Engineer: A phenylalanine on a helix marks the site where this nanobody sits on its target, an AbrB family transcriptional regulator from Peptococcaceae.

The target sequence is MKATGVVRRIDDLGRVVIPKEIRRTLRINNADPLEVFVDGKGKVILKKYEPIQDLSKYAKEYAASLFESLGRKTFICDEENIIAAAGIPAKQSMNKDISDDIKSLIKRDEPTLERDKIVIEGGERFPYILVTPVKLNEHSVGAIIMIADEEMGGLEINLTKTAANFLAKQLH

The starting nanobody is EVQLVESGGGLVQAGGSLRLFCAASGFTVSDYNMAWLRQAPGKRREWVALILSDGFTYYADSVKDRFTISRDNAKNTVSLQMNSLKPEDTAIYFCARDGGKRYDLWGQGTQVTVSS

This is the structural model for those sequences.
């Protein structure tokens, strides 16, 4: 526990202001849900509410289904790691860190077609990739990443958007 | 010398079965993902089945539950068991090695013809 030296008053509706600097430090954005904890010592603890999101629970089946439909190697990632892969052995991909390129593309609102990108940090460069973000409550929680040796188009975009929407609904 | 040689193709009646073989030389099949692809007359080459180096398998929707890809590491071969064959399965079947970015080694192909 680190003391901030900040004191705030609770109002008659039970509201308390979380100082702007603390919100910035902890990356708490406007409208982010907070989970309220109490301990046995009279403390109230606020944590950023992250519902139990087992993206991997469904991701393996969605990746396999996409691969079997299109013959395109498919990764699914959360914000940090590969959590499912199809068409690539698990030891080469599972739980590996995603590249900085992918971390930025996950945050986009729409699917992105890219060329000559690294998917796994320190890994090889792929000639064509499609990155389709998985959105939950306006926030990216991961992405579906499809790889090809040729340009991908509307079929891949539509299937990955559909799969991303279904995957997001499973997390809700 | 690094090569793949397919065999086992032929003429078969609809509903019948064939087993294709792919013999590899110059490399160990279990170190790679290995695939079967096919090309029907007037159509683009399409992926059929894949066996990963860890042994996990995938199948195209059109052949799922009818075809089985397997690997014999002692013989350094990959095979494709094709059951319940349909005239639509008529094609030249190719064995290929997955080099990571693309299939980087191909066999010559073996013809499979399924008559009605």
């Amino acid at each position: 526990m680190k003391a901030t030296g900040v004191v705030r008053r609770i109002d008659d509706l039970g509201r308390v202001v979380i100082p702007k600097e603390i919100r910035r430090t902890l990356r708490i954005n406007n409208a982010d849900p907070l989970e309220v904890f109490v301990d046995g010592k009279g403390k109230v603890i606020l944590k950023k509410y992250e519902p139990i999101q087992d993206l991997s629970k469904y991701a393996k089946e969605y990746a396999a289904s996409l691969f079997e439909s299109l013959g395109r190697k498919t990764f699914i990632c959360d914000e940090e790691n590969i959590i499912a892969a199809a068409g690539i052995p698990a030891k080469q991909s599972m739980n590996k860190d995603i590249s900085d390129d992918i971390k930025s593309l996950i945050k986009r609102d729409e699917p992105t077609l890219e060329r000559d990108k690294i998917v796994i940090e320190g890994g090889e460069r792929f000639p064509y990739i499609l990155v389709t973000p998985v959105k939950l409550n306006e926030h990216s929680v991961g992405a579906i990443i499809m790889i090809a040796d040729e340009e991908m188009g509307g079929l891949e975009i539509n299937l990955t958007k559909t799969a991303a929407n279904f995957l997001a609904k499973q997390l809700h | 010398e690094v090569q793949l040689v397919e065999s086992g193709g032929g003429l078969v009646q609809a509903g019948g079965s064939l087993r294709l073989f792919c013999a590899a030389s110059g490399f160990t099949v279990s170190d790679y993902n290995m695939a079967w692809l096919r090309q029907a007359p007037g159509k683009r080459r399409e992926w059929v089945a894949l066996i990963l180096s860890d042994g996990f398998t995938y199948y195209a929707d059109s052949v799922k539950d009818r075809f089985t890809i397997s690997r014999d590491n002692a013989k350094n071969t990959v095979s494709l068991q094709m059951n319940s064959l349909k005239p639509e399965d008529t094609a030249i079947y190719f064995c290929a090695r997955d080099g990571g970015k693309r299939y980087d080694l191909w066999g010559q192909g073996t013809q499979v013809t399924v008559s009605s």

How do they meet?

Analyst: Every structure and effect on binding here is a computed estimate, plausible perhaps, but not measured. That phenylalanine, target F67, lies against the binder's W47, L50 and Y58. Binder N33, L52 and D54 rest on P89 in a nearby target loop, while binder K64 and D98 form salt bridges with target E68 and K73, respectively.

Engineer: What does the binder replacement N33Y do in CDR1?

Analyst: It ranks far lower than the starting design, which remains the current lead. The small asparagine rests on target P89, whereas the tyrosine variant has no reliable predicted placement. There may be too little room for a ring beside that loop.

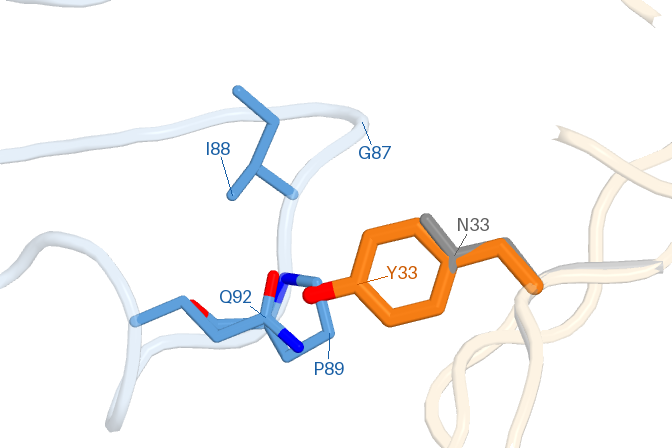
N33Y is overlaid on the earlier pose near target G87, I88, P89 and Q92, with the old side chain gray, the new one orange and target residues blue. Only one of the repeated predictions is pictured each time, with dashes for its possible hydrogen bonds; the text goes by what most predictions agree on, which may be fewer bonds.

Engineer: How about S53D/G100N/K101F, spanning CDR2 and CDR3?

Analyst: The predicted effect is positive, and this becomes the current lead. Binder position 53 only grazes the target before and after. N100 keeps the glycine's backbone hydrogen bond to target K73 and adds a hydrogen bond to Q92. F101 lies against target E124, as the lysine does, and also reaches F126. Elsewhere, binder Y59 gains a backbone hydrogen bond to target E68. Aromatic packing may contribute, but the trial isolates no single replacement.

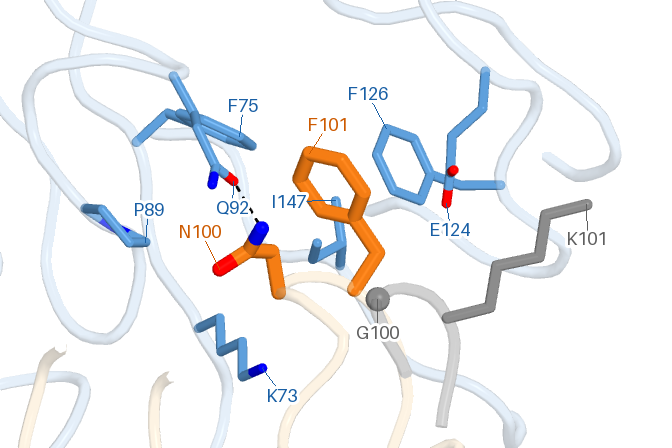
K101F and G100N are shown with target K73, Q92, E124 and F126.

Engineer: And D98N/N100Y/F101V, all in CDR3?

Analyst: That is predicted to be very damaging. In the current lead, D98 pairs with target K73, N100 hydrogen-bonds to K73 and Q92, and F101 meets E124 and F126. The variant cannot be placed with confidence. Removing a charge, enlarging one side chain and shrinking another could each be responsible.

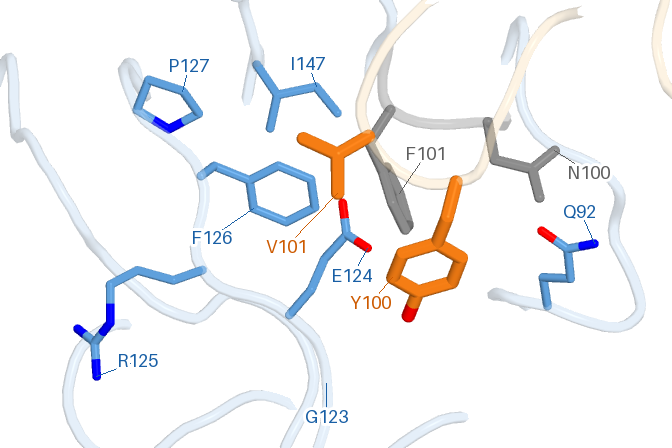
N100Y and F101V are overlaid on the earlier pose near target Q92, E124, F126 and I147.

Engineer: What happens with G99S in the same loop?

Analyst: It ranks higher and is carried forward with S53D/G100N/K101F. Neither glycine nor serine touches the target steadily, so direct contacts don't explain the gain, though serine might restrict the loop's shape. Binder D61 gains packing against target E68, and N100 loses its backbone bond to K73. In this new lead, binder F101 sits among target I88, Q92, E124, F126 and I147, and binder D53 forms a salt bridge with K91.

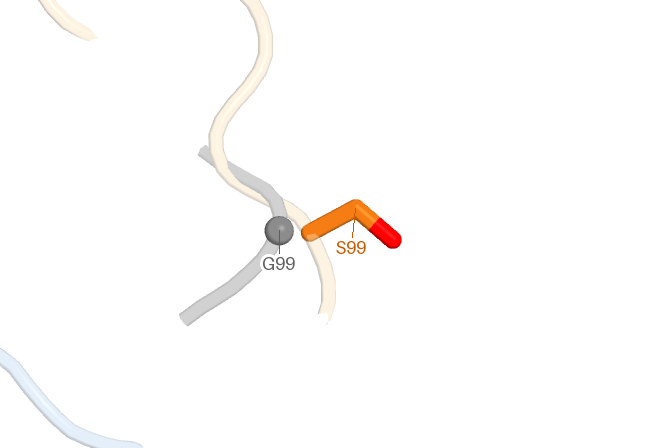
G99S is shown with no target residue close enough to draw.

Engineer: How does N33E/Y58H/F101W fare, with a replacement in each CDR?

Analyst: Much worse than the current lead. N33 normally touches target P89, Y58 covers A64, F67, E68, A86 and G87, and F101 occupies the patch around F126. No dependable arrangement emerges for the variant. The added charge, the more polar ring at 58 and the bulkier ring at 101 are all possible causes.

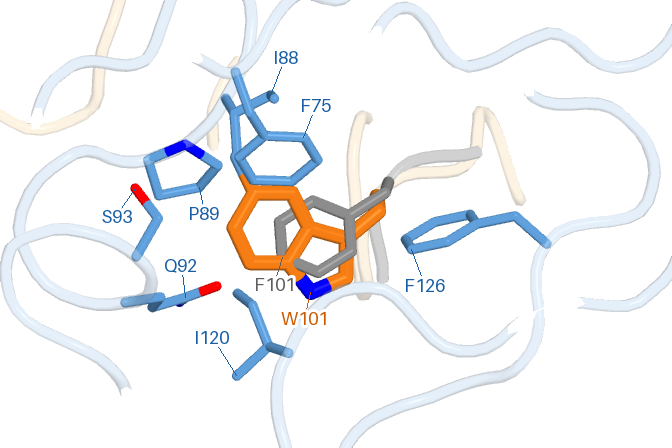
F101W is shown among target F75, I88, Q92 and F126.

Engineer: What about L52Y in CDR2?

Analyst: This trial ranks lower. Leucine lies against target P89, while tyrosine instead meets G87 and hydrogen-bonds to the backbone of G87 and I88. Binder F101 picks up target F75, but binder Y58 loses G87. The new bonds apparently don't repay the altered packing, perhaps because polar groups must give up water to form them.

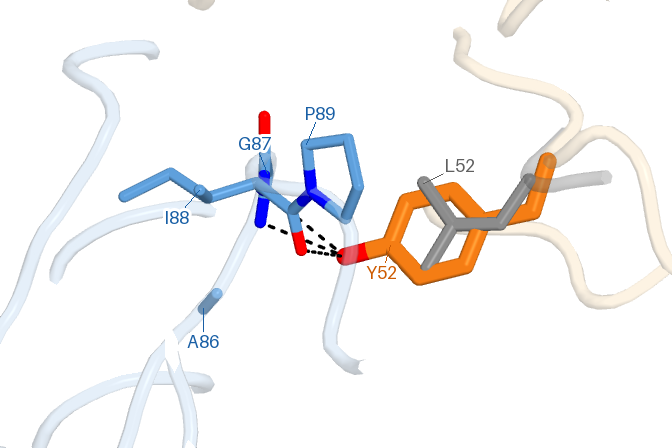
L52Y is shown beside target A86, G87, I88 and P89.

Engineer: And Y58G, also in CDR2?

Analyst: The predicted effect is strongly negative. Tyrosine spans from the target helix carrying A64, F67 and E68 across to A86 and G87. Glycine has no side chain to cover that surface, and the binder's position becomes uncertain. As a lone replacement, it suggests that Y58 is an anchor.

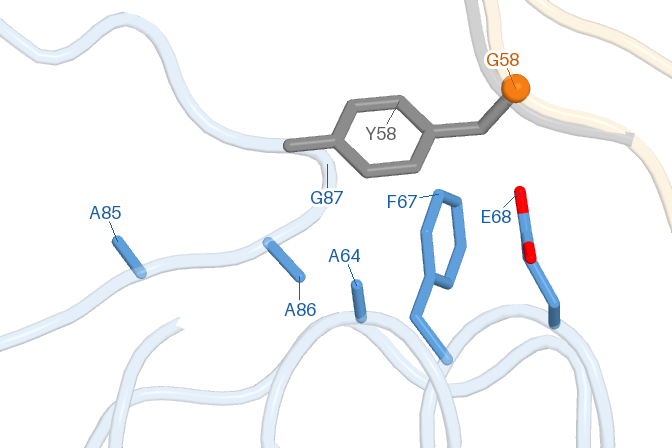
Y58G is overlaid on the earlier pose near target A64, F67, E68 and A86.

Engineer: Where does F101M in CDR3 rank?

Analyst: About level, so it is predicted to be tolerated, though the current lead keeps phenylalanine. Methionine retains target I88, F126 and I147, gives up Q92 and E124, and adds F75. A flexible hydrophobic chain seems to serve this largely nonpolar patch about as well as a ring.

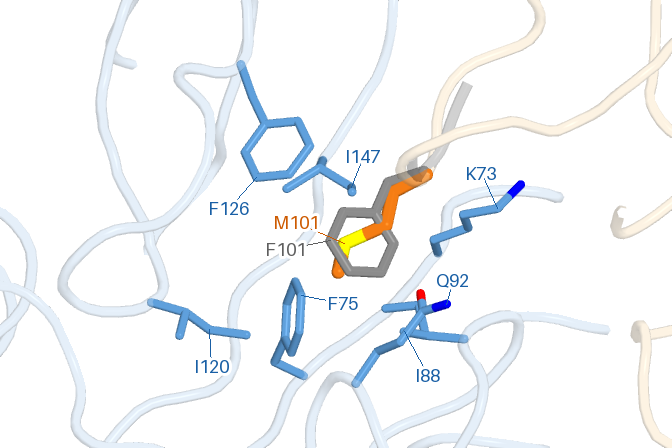
F101M is shown among target F75, I88, F126 and I147.

Engineer: What does L50V do in CDR2?

Analyst: It is predicted to be very harmful. Leucine touches target F67 and G87, but valine reaches only F67. Binder L52 takes up contact with G87, and binder R44 is no longer near the like charge of target R72, yet neither compensates. Position 50 probably needs leucine's reach and shape to fill the space between helix and loop.

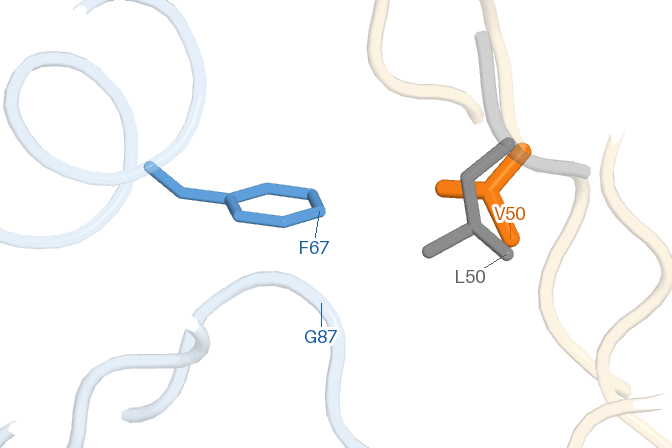
L50V is shown with target F67 and G87.

Engineer: And Y59N, further along CDR2?

Analyst: That is predicted to be harmless, with no real gain, so Y59 stays. Its backbone hydrogen bond to target E68 gives way to a glancing contact, while binder L52 gains target I88. Since the tyrosine interacts through its main chain, its ring may matter little here.

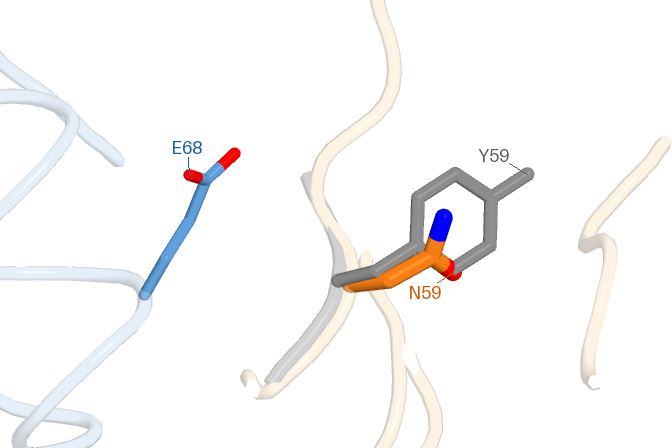
Y59N is shown beside target E68.

Engineer: What about the same replacement next door, Y58N?

Analyst: It ranks far worse. The tyrosine's broad contact around target F67 and A86 gives way to a complex with no trustworthy geometry. Asparagine can form hydrogen bonds, but it is presumably too small and polar to stand in for the ring.

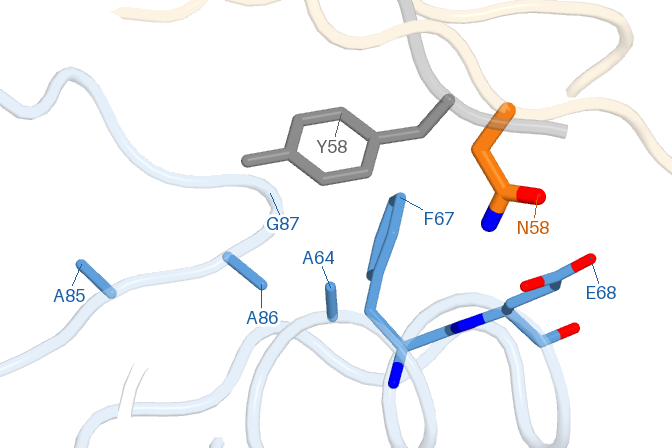
Y58N is shown with target A64, F67, E68 and A86.

Engineer: How does L52I/Y58N/F101M compare, across CDR2 and CDR3?

Analyst: It ranks far below the current lead. The original residues meet the target around P89, F67 and F126, respectively, and the variant finds no convincing placement. Y58N alone is similarly damaging and F101M alone is tolerated, so Y58N could account for this. The effect of L52I can't be separated.

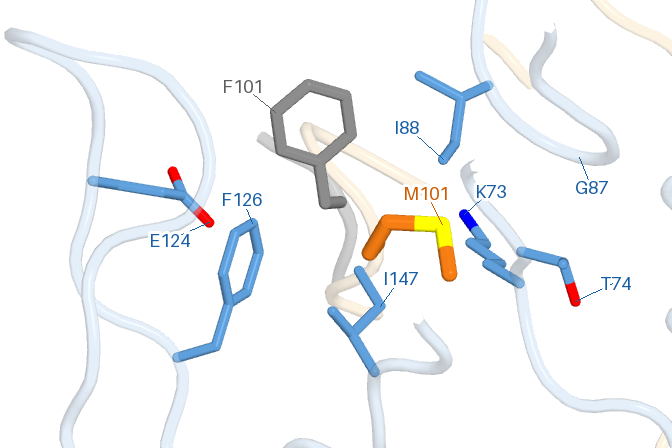
F101M is overlaid on the earlier pose near target I88, E124, F126 and I147.

Engineer: What is the prediction for L50M in CDR2?

Analyst: The predicted effect is negative. Methionine touches target F67 and G87 just as leucine does, but binder Y58 loses G87 and binder D61 loses its packing against E68. Binder F101 gains a backbone hydrogen bond to target K73, and R44 is no longer close to target R72. Methionine seems to have the reach that valine lacks, but its shape may unsettle its neighbours.

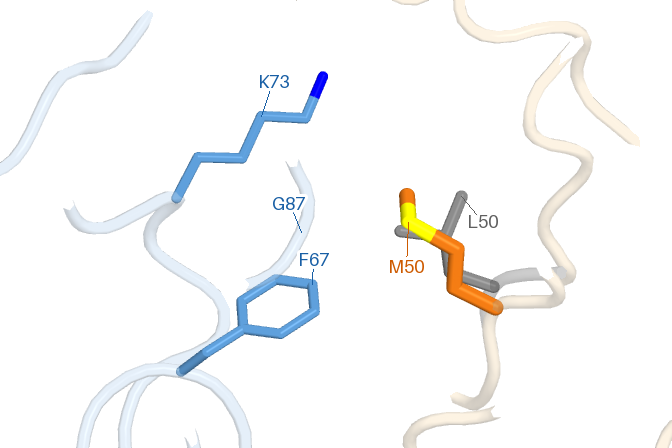
L50M is shown with target F67, K73 and G87.

Engineer: And L50I/Y58L/Y59L, all within CDR2?

Analyst: Together they are predicted to be highly damaging. L50 and Y58 normally share target F67 and G87, with Y59 bonding to E68, but the variant's placement is unresolved. All the new side chains are hydrophobic, which suggests that this surface needs a matching shape too.

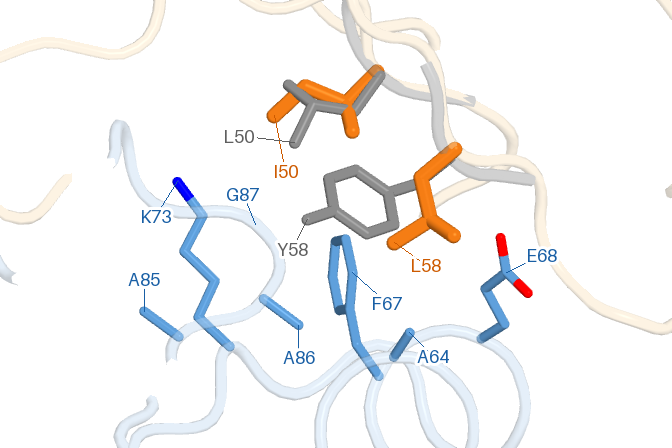
Y58L and L50I are overlaid on the earlier pose near target F67, E68, A86 and G87.

Engineer: What comes of Y58F/Y59E/D98A, in CDR2 and CDR3?

Analyst: A much lower rank, with the binder modelled in a different position. F58 meets target P111 and I157 instead of the F67 patch, E59 has no steady contact in place of the bond to E68, and A98 touches target N158 instead of pairing with K73. Losing that salt bridge may matter, but this trial can't show whether the Y58 hydroxyl does.

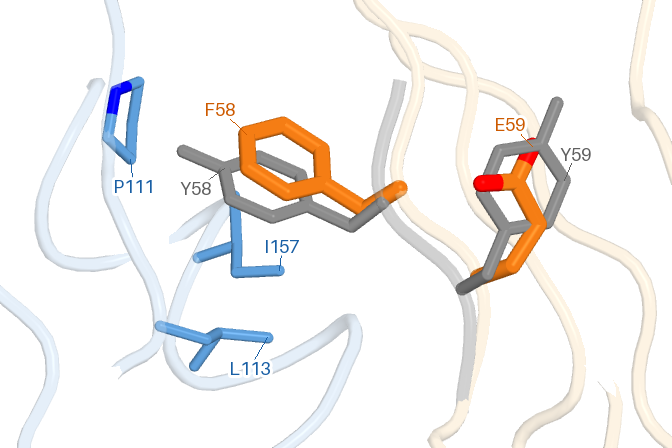
Y58F and Y59E are shown near target P111, L113 and I157, with the old binder overlaid on the new pose.

Engineer: How about D53Y/Y59H/D98K in those same loops?

Analyst: It also ranks far lower. The current lead's D53 and D98 pair with target K91 and K73, and Y59 bonds to E68. The variant, which has no reliable placement, removes both acids and puts a lysine where it would face K73. Repulsion is a plausible cause, though it isn't isolated.

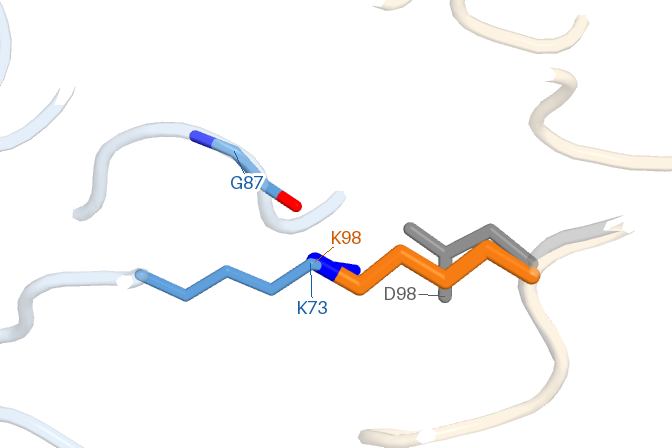
D98K is overlaid on the earlier pose near target K73 and G87.

Engineer: What does L52T do in CDR2?

Analyst: It is predicted to be very harmful. Leucine rests on target P89, whereas the shorter, more polar threonine makes no steady contact. Binder D61 also loses its packing against target E68, and R44 no longer sits near target R72. Together with L52Y, this suggests that nonpolar contact with the proline matters.

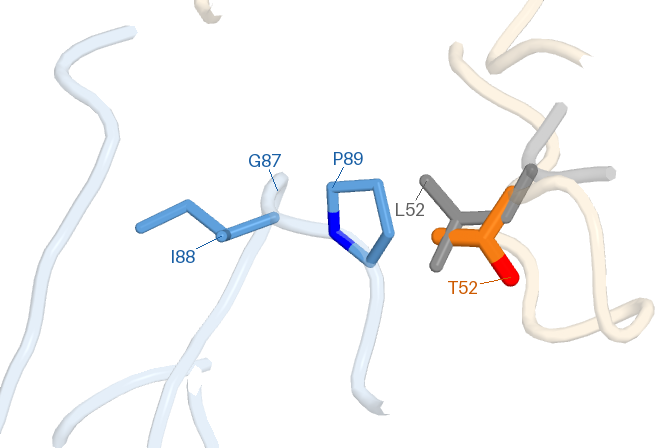
L52T is shown beside target G87, I88 and P89.

Engineer: And D53E/Y58M/N100E, across CDR2 and CDR3?

Analyst: That ranks much worse. In the current lead, D53 pairs with target K91, Y58 covers the F67 patch and N100 touches E124. The variant's contacts are too uncertain to read. Loss of the ring at 58 is a likely contributor, and E100 might also repel target E124.

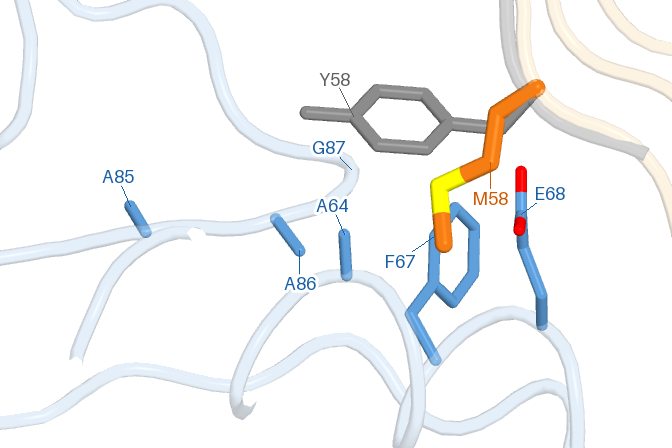
Y58M is overlaid on the earlier pose near target A64, F67, E68 and A86.

Engineer: Which design ranks best overall?

Analyst: The one carrying S53D/G99S/G100N/K101F, which ranks far above the start and has a confidently predicted interface.

Its sequence is EVQLVESGGGLVQAGGSLRLFCAASGFTVSDYNMAWLRQAPGKRREWVALILDDGFTYYADSVKDRFTISRDNAKNTVSLQMNSLKPEDTAIYFCARDSNFRYDLWGQGTQVTVSS

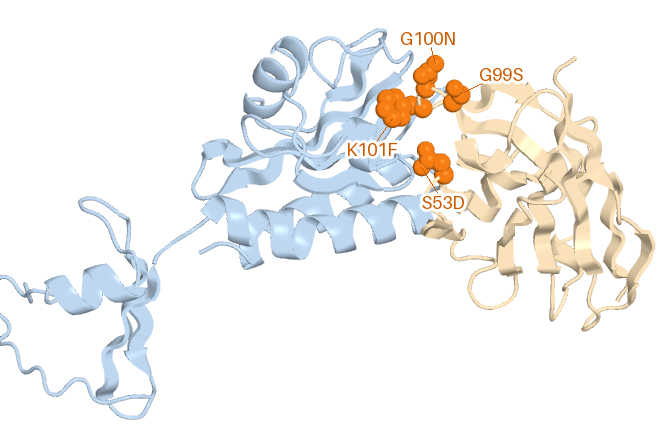
The whole final complex is shown with the target pale blue, the binder pale orange and the side chains that differ from the start as orange spheres.

Engineer: So what does this target want from a binder?

Analyst: The predictions favor close packing around target F67 from binder W47, L50 and Y58, and against target P89 from a compact N33 and a nonpolar L52. In CDR3, they favor serine over glycine at 99, and phenylalanine or methionine at 101 to meet target I88, F126 and I147. Around that core, binder D53, D98 and K64 complement target K91, K73 and E68, although no trial isolates those pairs or W47. Binder position 59 tolerates asparagine.

They argue against small side chains at 58, valine or methionine at 50, threonine or tyrosine at 52, and tyrosine at 33. Less certainly, they also discourage removing the acids that face the target's lysines.